How does an antibody hold a surface that is oily in one place and charged right beside it? The target, a DUF6894 domain-containing protein from Sphingomonadales, presents nonpolar side chains alongside acidic ones, and covering the former risks stripping water from the latter. All structures and binding outcomes here are computed predictions, not assay measurements.

Target sequence: MPRYYFNVCCDRFEATDVVGEYCRDRTAAHQEALRAARAIVRKQLSAEELPQRGWIEVEDERHRTILRVPLRSVAY

Starting antibody Fv: VH: EVKLVESGGGLVKPGGSLKLSCAASGFIFGFFRMSWVRQTPEKRLEWVVSISVTWKTNYLDSVKGRFTVSRDNARNILYLQMTSLRSEDTAMYFCARPRGRSRRSKNYSDVWGAGTSVTVSS VL: DVLMTQTPLSLPVSLGDQASISCRSSQTLLHGGGNNRLDWFLQKPGQSPKLLIYKASNRDSGVPDRFSGSGSGTDFTLKISRVEAEDLGVYYCFQYYKMTRTFGGGTKLEIK

Structure prediction before any mutation:
Amino acid sequence: MPRYYFNVCCDRFEATDVVGEYCRDRTAAHQEALRAARAIVRKQLSAEELPQRGWIEVEDERHRTILRVPLRSVAY
Amino acid sequence: EVKLVESGGGLVKPGGSLKLSCAASGFIFGFFRMSWVRQTPEKRLEWVVSISVTWKTNYLDSVKGRFTVSRDNARNILYLQMTSLRSEDTAMYFCARPRGRSRRSKNYSDVWGAGTSVTVSS
Amino acid sequence: DVLMTQTPLSLPVSLGDQASISCRSSQTLLHGGGNNRLDWFLQKPGQSPKLLIYKASNRDSGVPDRFSGSGSGTDFTLKISRVEAEDLGVYYCFQYYKMTRTFGGGTKLEIK
């Protein structure tokens, strides 16, 4: 099962995922990134700050960025 | 200033329960995986559990079914509910945040609390 | 799971000496993309553990140049070129190649 890394990023910093998670494939990793984005938007920061400033970067096992999910894309 | 402060440790009999708390400040708590790490009296370190930003968890095998990690991102608190405690659970319990990276400056170092002591004894 | 073996268990030194600590894993820690999932932590007396070296050879922010990490696969070494009093404590290697992450048993660096 492939391992993917889910970095939480904004203009000023990146919370690097040094642990990663096993996902069946790229489609599953995309769904996990959406879940992470929704959890952050709904439970962590005000909507005024998050939708403008952040995204999830998904990396494959070689640490190549394969997906980006803007936090603003899941705000509703 | 980035800070983690653990609480809730104590002396408990085998089979007992404790709930540990870790208060976080100085960083965006919901952006990070968080972990509990324990240090035994013999100074052995054990990674007890981690919890992701989506509440996905990975437990040390010996604590599965007895320990439950949770997080309250609105209050910036990490919890560890411990039940069915055994003598081998005696340790200093640390709350830990992994390193991060700044796009404008140096890397953010890992952060550990000072720990809270748990003693399981008859 | 991955067994991490550190040697020596205790390392008495004089200030200014070179110190060398070994860590061996029961399986390769070399990940695709060419990096090793091996970190080193230092726990100074009375303190919590703190990251020292990540990915086998990268010093964390603020770590002096006298610390260097090397090795790959299953064999890793931490060297301190000139030991200072602030370097005393217990050094742990740590693998995160598997989701079941494990620490080595620790090496206590102490003054003779």
């Amino acid at each position: 099962m492939p391992r993917y890394y889910f970095n939480v990023c904004c203009d000023r910093f990146e919370a690097t995922d040094v642990v990663g998670e096993y996902c069946r494939d790229r489609t599953a990793a995309h769904q996990e990134a959406l879940r992470a984005a929704r959890a952050i938007v709904r439970k962590q920061l005000s909507a005024e700050e998050l939708p403008q400033r952040g995204w999830i970067e998904v990396e494959d096992e070689r640490h190549r960025t394969i997906l980006r999910v803007p936090l603003r894309s899941v705000a509703y | 200033e980035v800070k983690l402060v653990e609480s809730g440790g104590g002396l408990v009999k085998p089979g007992g329960s404790l709930k540990l708390s870790c208060a976080a400040s100085g960083f965006i708590f919901g952006f990070f995986r968080m972990s509990w790490v324990r240090q035994t009296p013999e100074k052995r370190l054990e990674w007890v559990v981690s919890i992701s930003v989506t509440w996905k968890t990975n437990y040390l095998d010996s604590v599965k079914g007895r320990f439950t990690v949770s997080r309250d991102n609105a209050r910036n608190i990490l919890y560890l509910q411990m039940t069915s405690l055994r003598s081998e659970d005696t340790a200093m319990y640390f709350c830990a945040r992994p390193r991060g990276r700044s796009r404008r400056s140096k890397n953010y170092s890992d952060v550990w609390g000072a720990g809270t002591s748990v003693t399981v004894s008859s | 799971d991955v067994l991490m073996t550190q040697t020596p268990l205790s390392l008495p030194v004089s200030l200014g000496d070179q110190a060398s600590i070994s860590c061996r894993s029961s399986q390769t820690l070399l990940h695709g993309g060419g990096n090793n999932r091996l970190d080193w932590f230092l726990q100074k007396p009375g303190q919590s553990p703190k990251l020292l070296i990540y990915k086998a050879s990268n010093r964390d922010s603020g770590v002096p140049d006298r610390f260097s990490g090397s090795g790959s696969g299953t064999d890793f070494t931490l060297k301190i070129s000139r030991v200072e009093a602030e370097d005393l404590g217990v050094y742990y290697c740590f693998q995160y190649y598997k989701m079941t992450r494990t620490f080595g048993g620790g090496t206590k660096l102490e003054i003779k």

Binder residues are marked HC (heavy chain) or LC (light chain), and unmarked residues belong to the target. Numbering is sequential along each chain. Each candidate is built on the running best and compared with it.

Is LC His31Asp an upgrade? Yes, a predicted upgrade, and it becomes the running best. In CDR-L1, the histidine lies against Tyr5 and Glu61, hydrogen bonding to Tyr5 and the Glu61 backbone. Aspartate only grazes Tyr5 and His63, while HC Arg104 gains contact with Arg12. The local contacts do not explain the improvement.

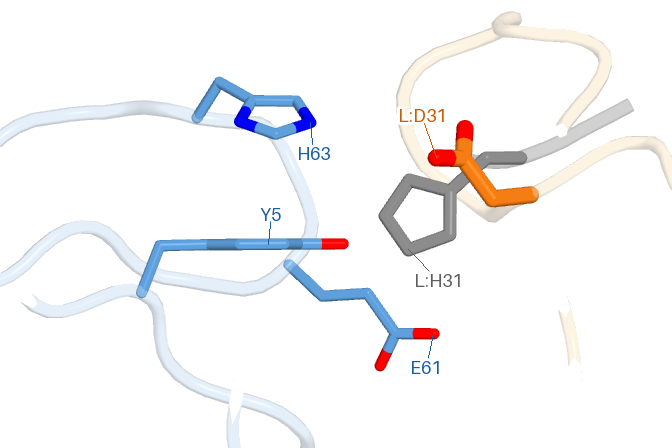
LC His31Asp near Tyr5, Glu61 and His63, with the old side chain gray, the new one orange and target residues blue. The close-ups each come from a single predicted structure, whose polar contacts are dashed; the description keeps to bonds found in a majority of the models.

What does HC Arg33Gln do to the interaction with the target? Nothing notable; the modelled interaction holds, and the running best stands. This CDR-H1 arginine forms salt bridges with Asp17 and Glu21, rests on Val19 and hydrogen bonds to the Gly20 backbone. Glutamine merely brushes Asp17 and Val19. New contacts elsewhere, including a backbone hydrogen bond between HC Arg101 and Glu14, may compensate.

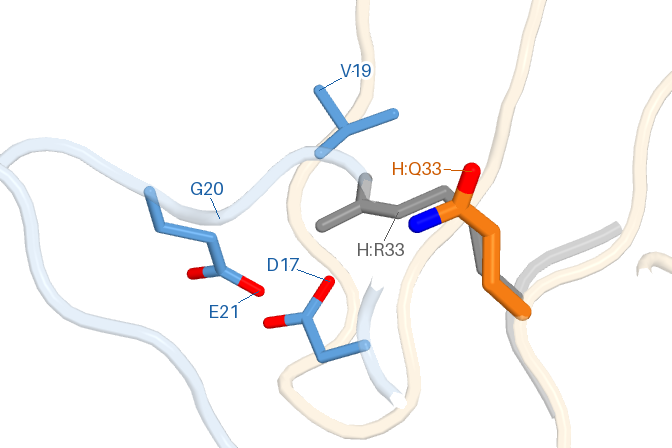
HC Arg33Gln with Asp17, Val19, Gly20 and Glu21.

Gain, loss or no change from LC Met99Asp? A predicted loss. The CDR-L3 methionine lies across Arg3, Gly20, Glu21 and Tyr22, whereas aspartate finds no lasting partner. A short carboxylate probably cannot replace that flexible, nonpolar packing, especially near acidic Glu21.

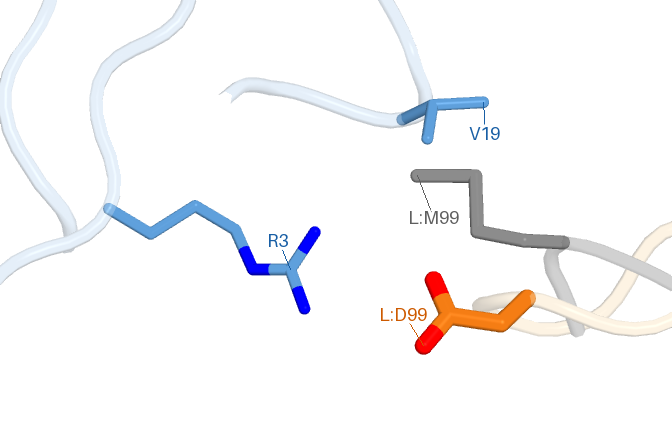
LC Met99Asp with Arg3 and Val19, the old binder overlaid on the new pose.

Is HC Arg33Gly with LC Asn35His an upgrade? No, a large predicted downgrade. Glycine removes the side chain that bridges Asp17 and Glu21, while the CDR-L1 asparagine being replaced only skims His63. The new complex cannot be placed reliably, so its contacts are unknown, and neither mutation can be blamed alone.

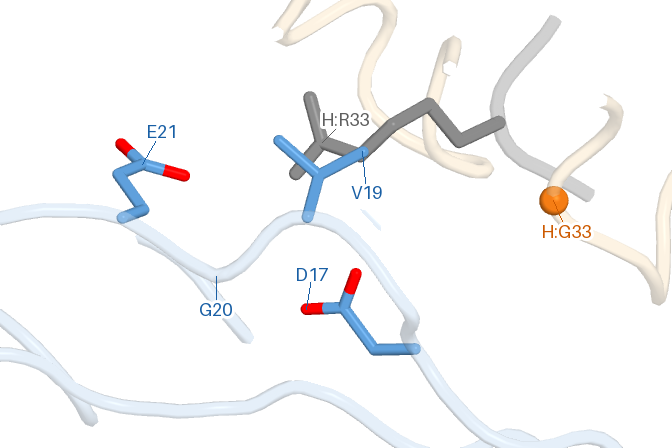
HC Arg33Gly with Asp17, Val19, Gly20 and Glu21.

What do HC Arg33Leu and LC Gly33Ser do to the interaction? They are predicted to loosen it. Leucine keeps the Val19 contact but cannot make arginine's polar bonds. In CDR-L1, faint contact shifts from Glu61 and Arg62 to Arg62 and His63. The acidic patch may tolerate leucine less well than polar glutamine, though the serine could also contribute.

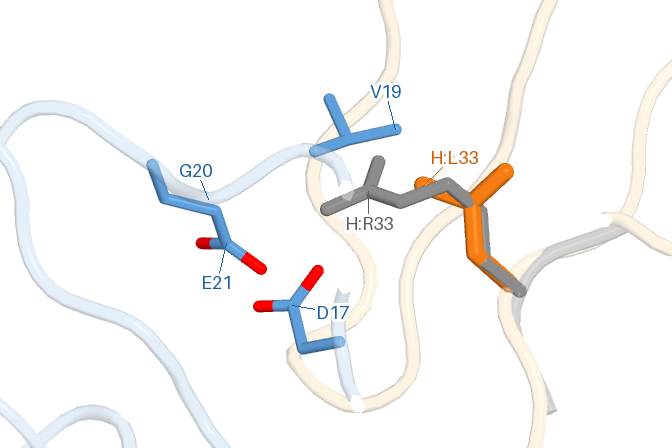
HC Arg33Leu with Asp17, Val19, Gly20 and Glu21.

Gain, loss or no change from HC Phe31Trp with LC Tyr96Gln? No appreciable predicted change, so neither is kept. The CDR-H1 phenylalanine sits on nonpolar Val8, Phe13 and Ile40, and the larger tryptophan also reaches Cys10 and Pro51. In CDR-L3, glutamine settles against Val18, which tyrosine only grazes. LC Arg37 loses its hold on Tyr5, perhaps offsetting the added packing.

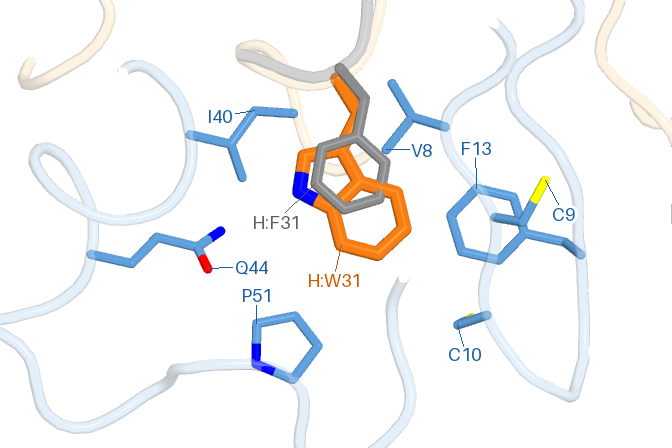
HC Phe31Trp with Val8, Cys10, Phe13, Ile40 and Pro51.

Is HC Phe31Pro with LC Tyr96Asn an upgrade? No, more of a sidegrade in the prediction, and the running best stays. Proline retains Val8 and Phe13 but gives up Ile40, which HC Val53 picks up. Asparagine, like tyrosine, hardly meets Arg3 and Val18. The oily patch seems to accept nonpolar side chains of quite different sizes.

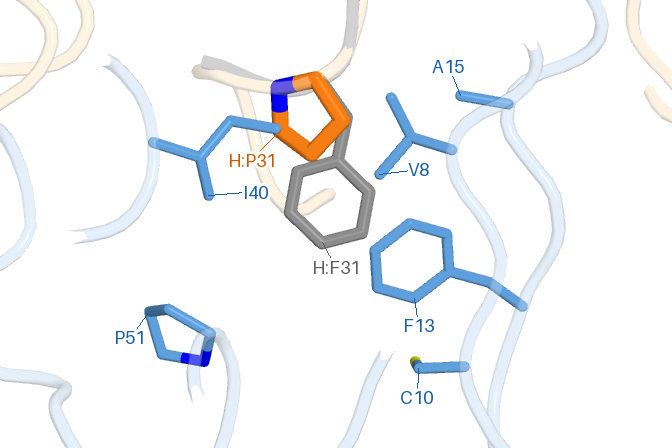
HC Phe31Pro with Val8, Phe13 and Ile40.

What do HC Ser52Arg and LC Gly33His do to the interaction? They loosen the modelled interaction. In CDR-H2, serine's hydrogen bond to Glu21 gives way to salt bridges with Asp17 and Glu21 and a bond to the Gly20 backbone. Histidine meets Glu61 and Arg62 more fully than glycine. However, HC Arg33 loses its bonds to Glu21 and Gly20, suggesting that the arginines compete for the same partners.

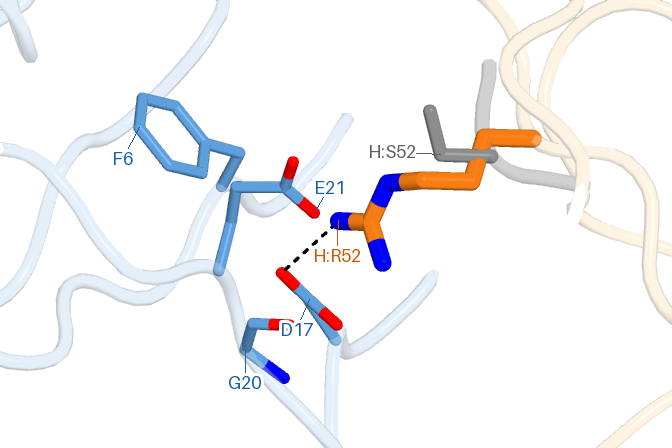
HC Ser52Arg with Phe6, Asp17, Gly20 and Glu21.

Gain, loss or no change from HC Arg33Val with LC Arg37His? A computed loss. Valine makes no stable contact, forfeiting the bridges to Asp17 and Glu21. The CDR-L1 arginine hydrogen bonds to Tyr5 and the Val18 backbone, whereas histidine only brushes them. These combined losses probably outweigh any relief from removing a positive charge near Arg3.

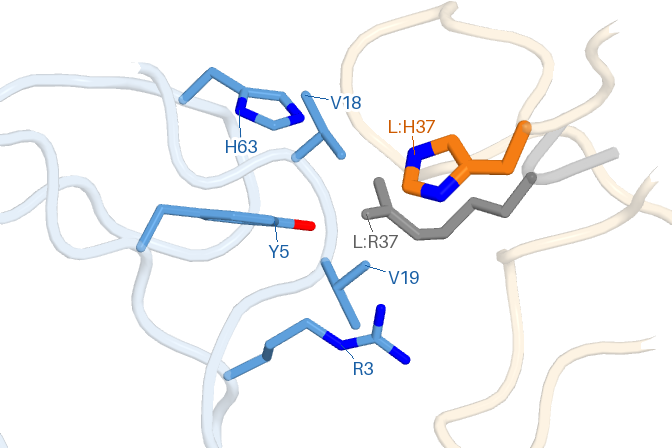
LC Arg37His with Arg3, Tyr5 and Val18.

Is LC Asp31Thr an upgrade? No, a predicted downgrade. Aspartate's faint contacts with Tyr5 and His63 disappear, LC Arg37 loses its bond to the Val18 backbone, and LC Met99 leaves Gly20. Since aspartate outperforms both histidine and threonine while touching so little, it may act indirectly, by positioning nearby loops.

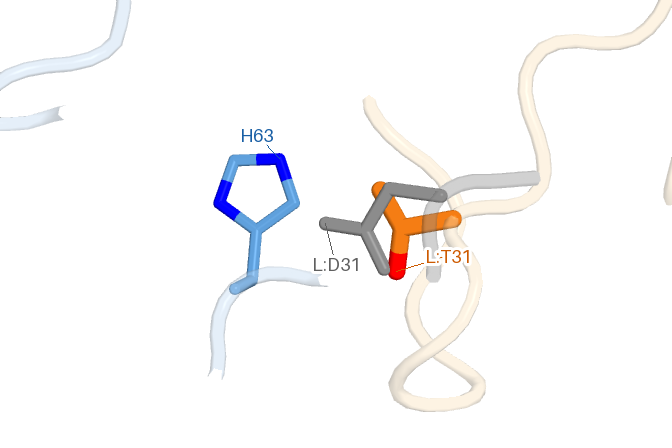
LC Asp31Thr with His63, the old binder overlaid on the new pose.

What do HC Phe31Leu and HC Ser52Ala do to the interaction? They are predicted to tighten it, and both join the running best. Leucine keeps Val8, Phe13 and Ile40 and adds Leu50. Alanine gives up serine's hydrogen bond and scarcely touches Glu21. A branched aliphatic side chain may fit the oily patch better, but the two contributions cannot be separated.

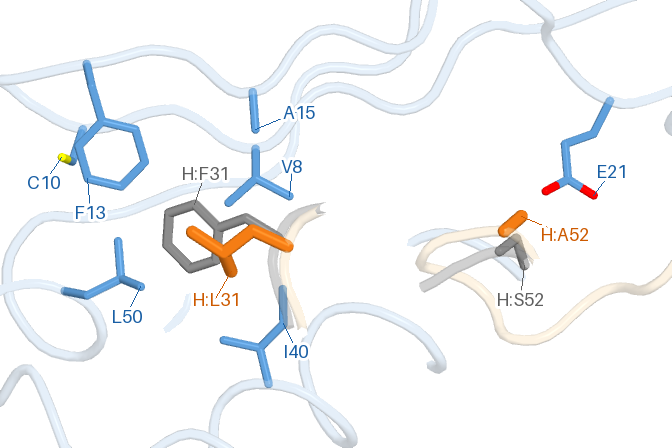
HC Phe31Leu and HC Ser52Ala with Val8, Phe13, Glu21, Ile40 and Leu50.

Gain, loss or no change from HC Gly30Ser with HC Lys56Arg? A predicted loss. In CDR-H1, serine trades glycine's backbone hydrogen bond to Gln44 for simple packing. In CDR-H2, arginine keeps lysine's contacts with Glu21 and Tyr22 and adds salt bridges to Glu21 and Glu32. The cost may lie elsewhere, as HC Leu31 leaves Leu50 and HC Tyr108 releases Ala15 and Thr16.

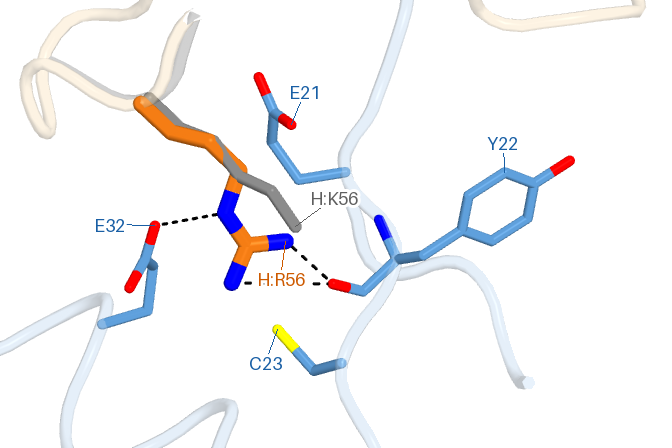
HC Lys56Arg with Glu21, Tyr22 and Glu32.

Is HC Pro98Glu with HC Ser102Asn an upgrade? No, a computed downgrade. In CDR-H3, proline has no steady partner and glutamate just reaches Val19. Asparagine extends serine's light touch on Glu14 to Phe13 and Thr16, while HC Leu31 loses Leu50. Replacing proline may unsettle the loop, and added negative charge may suit this acidic surface poorly.

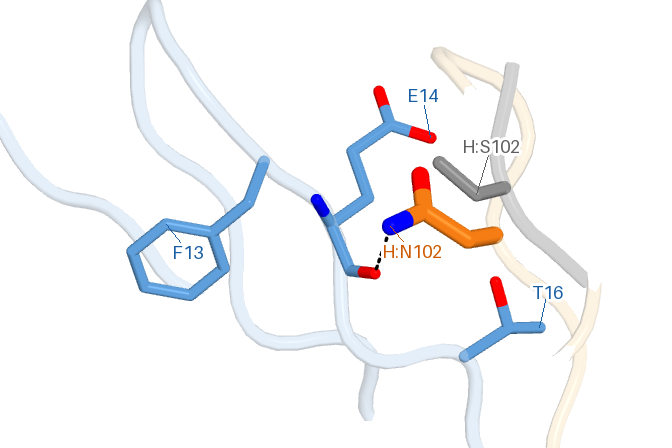
HC Ser102Asn with Phe13, Glu14 and Thr16.

What does HC Thr54Tyr do to the interaction? It is expected to loosen it. The CDR-H2 threonine nestles against Phe6 and Ala36 and hydrogen bonds to Glu21. Tyrosine touches Glu21 and Ala36 but loses both that bond and Phe6. HC Leu31 also leaves Ile40, suggesting that the bulky ring displaces its neighbours.

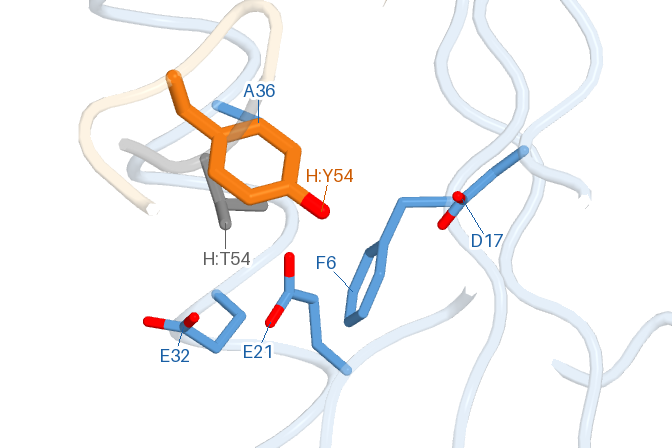
HC Thr54Tyr with Phe6, Glu21 and Ala36.

Gain, loss or no change from HC Phe32Leu with LC Asn35Phe? A modelled loss. In CDR-H1, leucine covers Ala15 as phenylalanine does, and the new LC ring leans on His63, which asparagine only skims. HC Lys56 loses its bond to the Tyr22 backbone, but other hydrogen bonds form, so the contacts give no clear explanation.

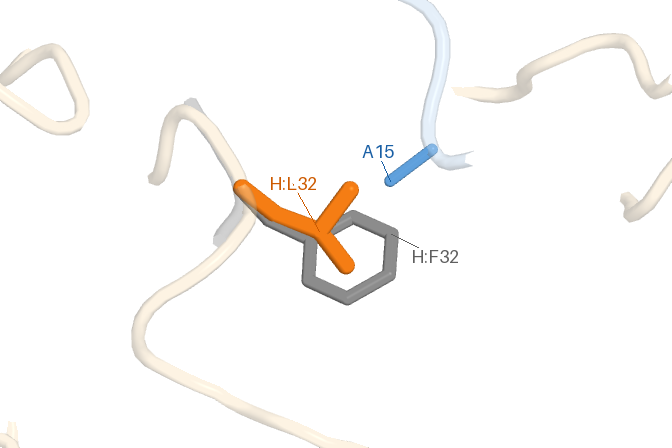
HC Phe32Leu with Ala15.

Is HC Phe29Leu with HC Tyr108Gly an upgrade? Yes, a predicted upgrade, and both enter the running best. Neither new residue holds the target directly: CDR-H1 loses a faint touch on Gln44, and CDR-H3 loses tyrosine's contacts with Ala15 and the Thr16 backbone. Instead, HC Lys106 rests on Phe13 and pairs backbone to backbone with Glu14, while HC Asn107 hydrogen bonds to the Thr16 backbone. Glycine may free the loop to follow the target's strand, though leucine could share the credit.

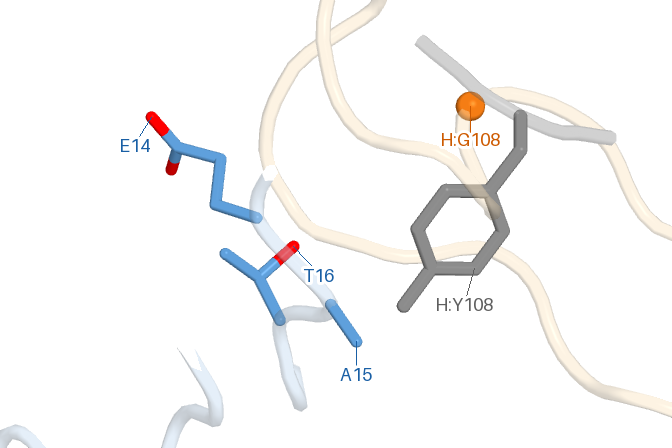
HC Tyr108Gly with Glu14, Ala15 and Thr16.

What does LC Gly32Leu do to the interaction? It loosens the predicted interaction. Where the CDR-L1 glycine grazes Glu61 and Arg62, leucine presses on Glu61 and bonds through its backbone to Arg62. Yet HC Lys106 and HC Asn107 lose their hydrogen bonds to Glu14 and Thr16, so the local gain seems to come at CDR-H3's expense.

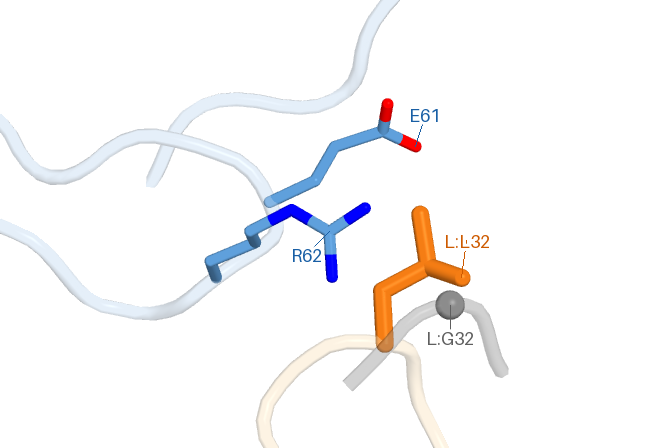
LC Gly32Leu with Glu61 and Arg62.

The best design overall carries LC His31Asp, HC Phe31Leu, HC Ser52Ala, HC Phe29Leu and HC Tyr108Gly. It is predicted to be far better than the start, with a confidently modelled interface.

Final sequence: VH: EVKLVESGGGLVKPGGSLKLSCAASGFILGLFRMSWVRQTPEKRLEWVVSIAVTWKTNYLDSVKGRFTVSRDNARNILYLQMTSLRSEDTAMYFCARPRGRSRRSKNGSDVWGAGTSVTVSS VL: DVLMTQTPLSLPVSLGDQASISCRSSQTLLDGGGNNRLDWFLQKPGQSPKLLIYKASNRDSGVPDRFSGSGSGTDFTLKISRVEAEDLGVYYCFQYYKMTRTFGGGTKLEIK

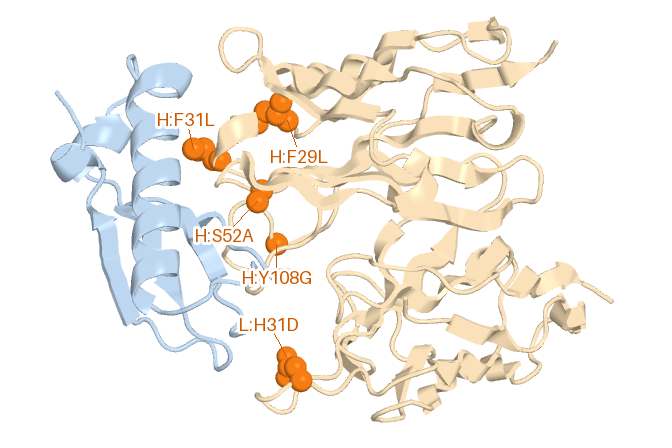
The final complex, with the target pale blue, the binder pale orange and side chains that differ from the start as orange spheres.

Against this target, the predictions favor a nonpolar side chain at HC position 31, where leucine covers Phe13, Ile40, Leu45 and Leu50, supported by HC Ile28 and HC Val53. Around Asp17 and Glu21, they favor a compact hydrogen bond donor at HC position 54 and a long polar residue, arginine or glutamine, at HC position 33. They also favor a CDR-H3 that bonds along the backbone from Glu14 to Thr16, together with flexible packing from LC Met99, hydrogen bonds from LC Arg37 and aspartate at LC position 31.

The predictions disfavor aspartate at LC position 99 and bulk at HC position 54 or LC position 32. Paired mutations also argue, less firmly, against glycine or aliphatic residues at HC position 33 and a competing arginine at HC position 52.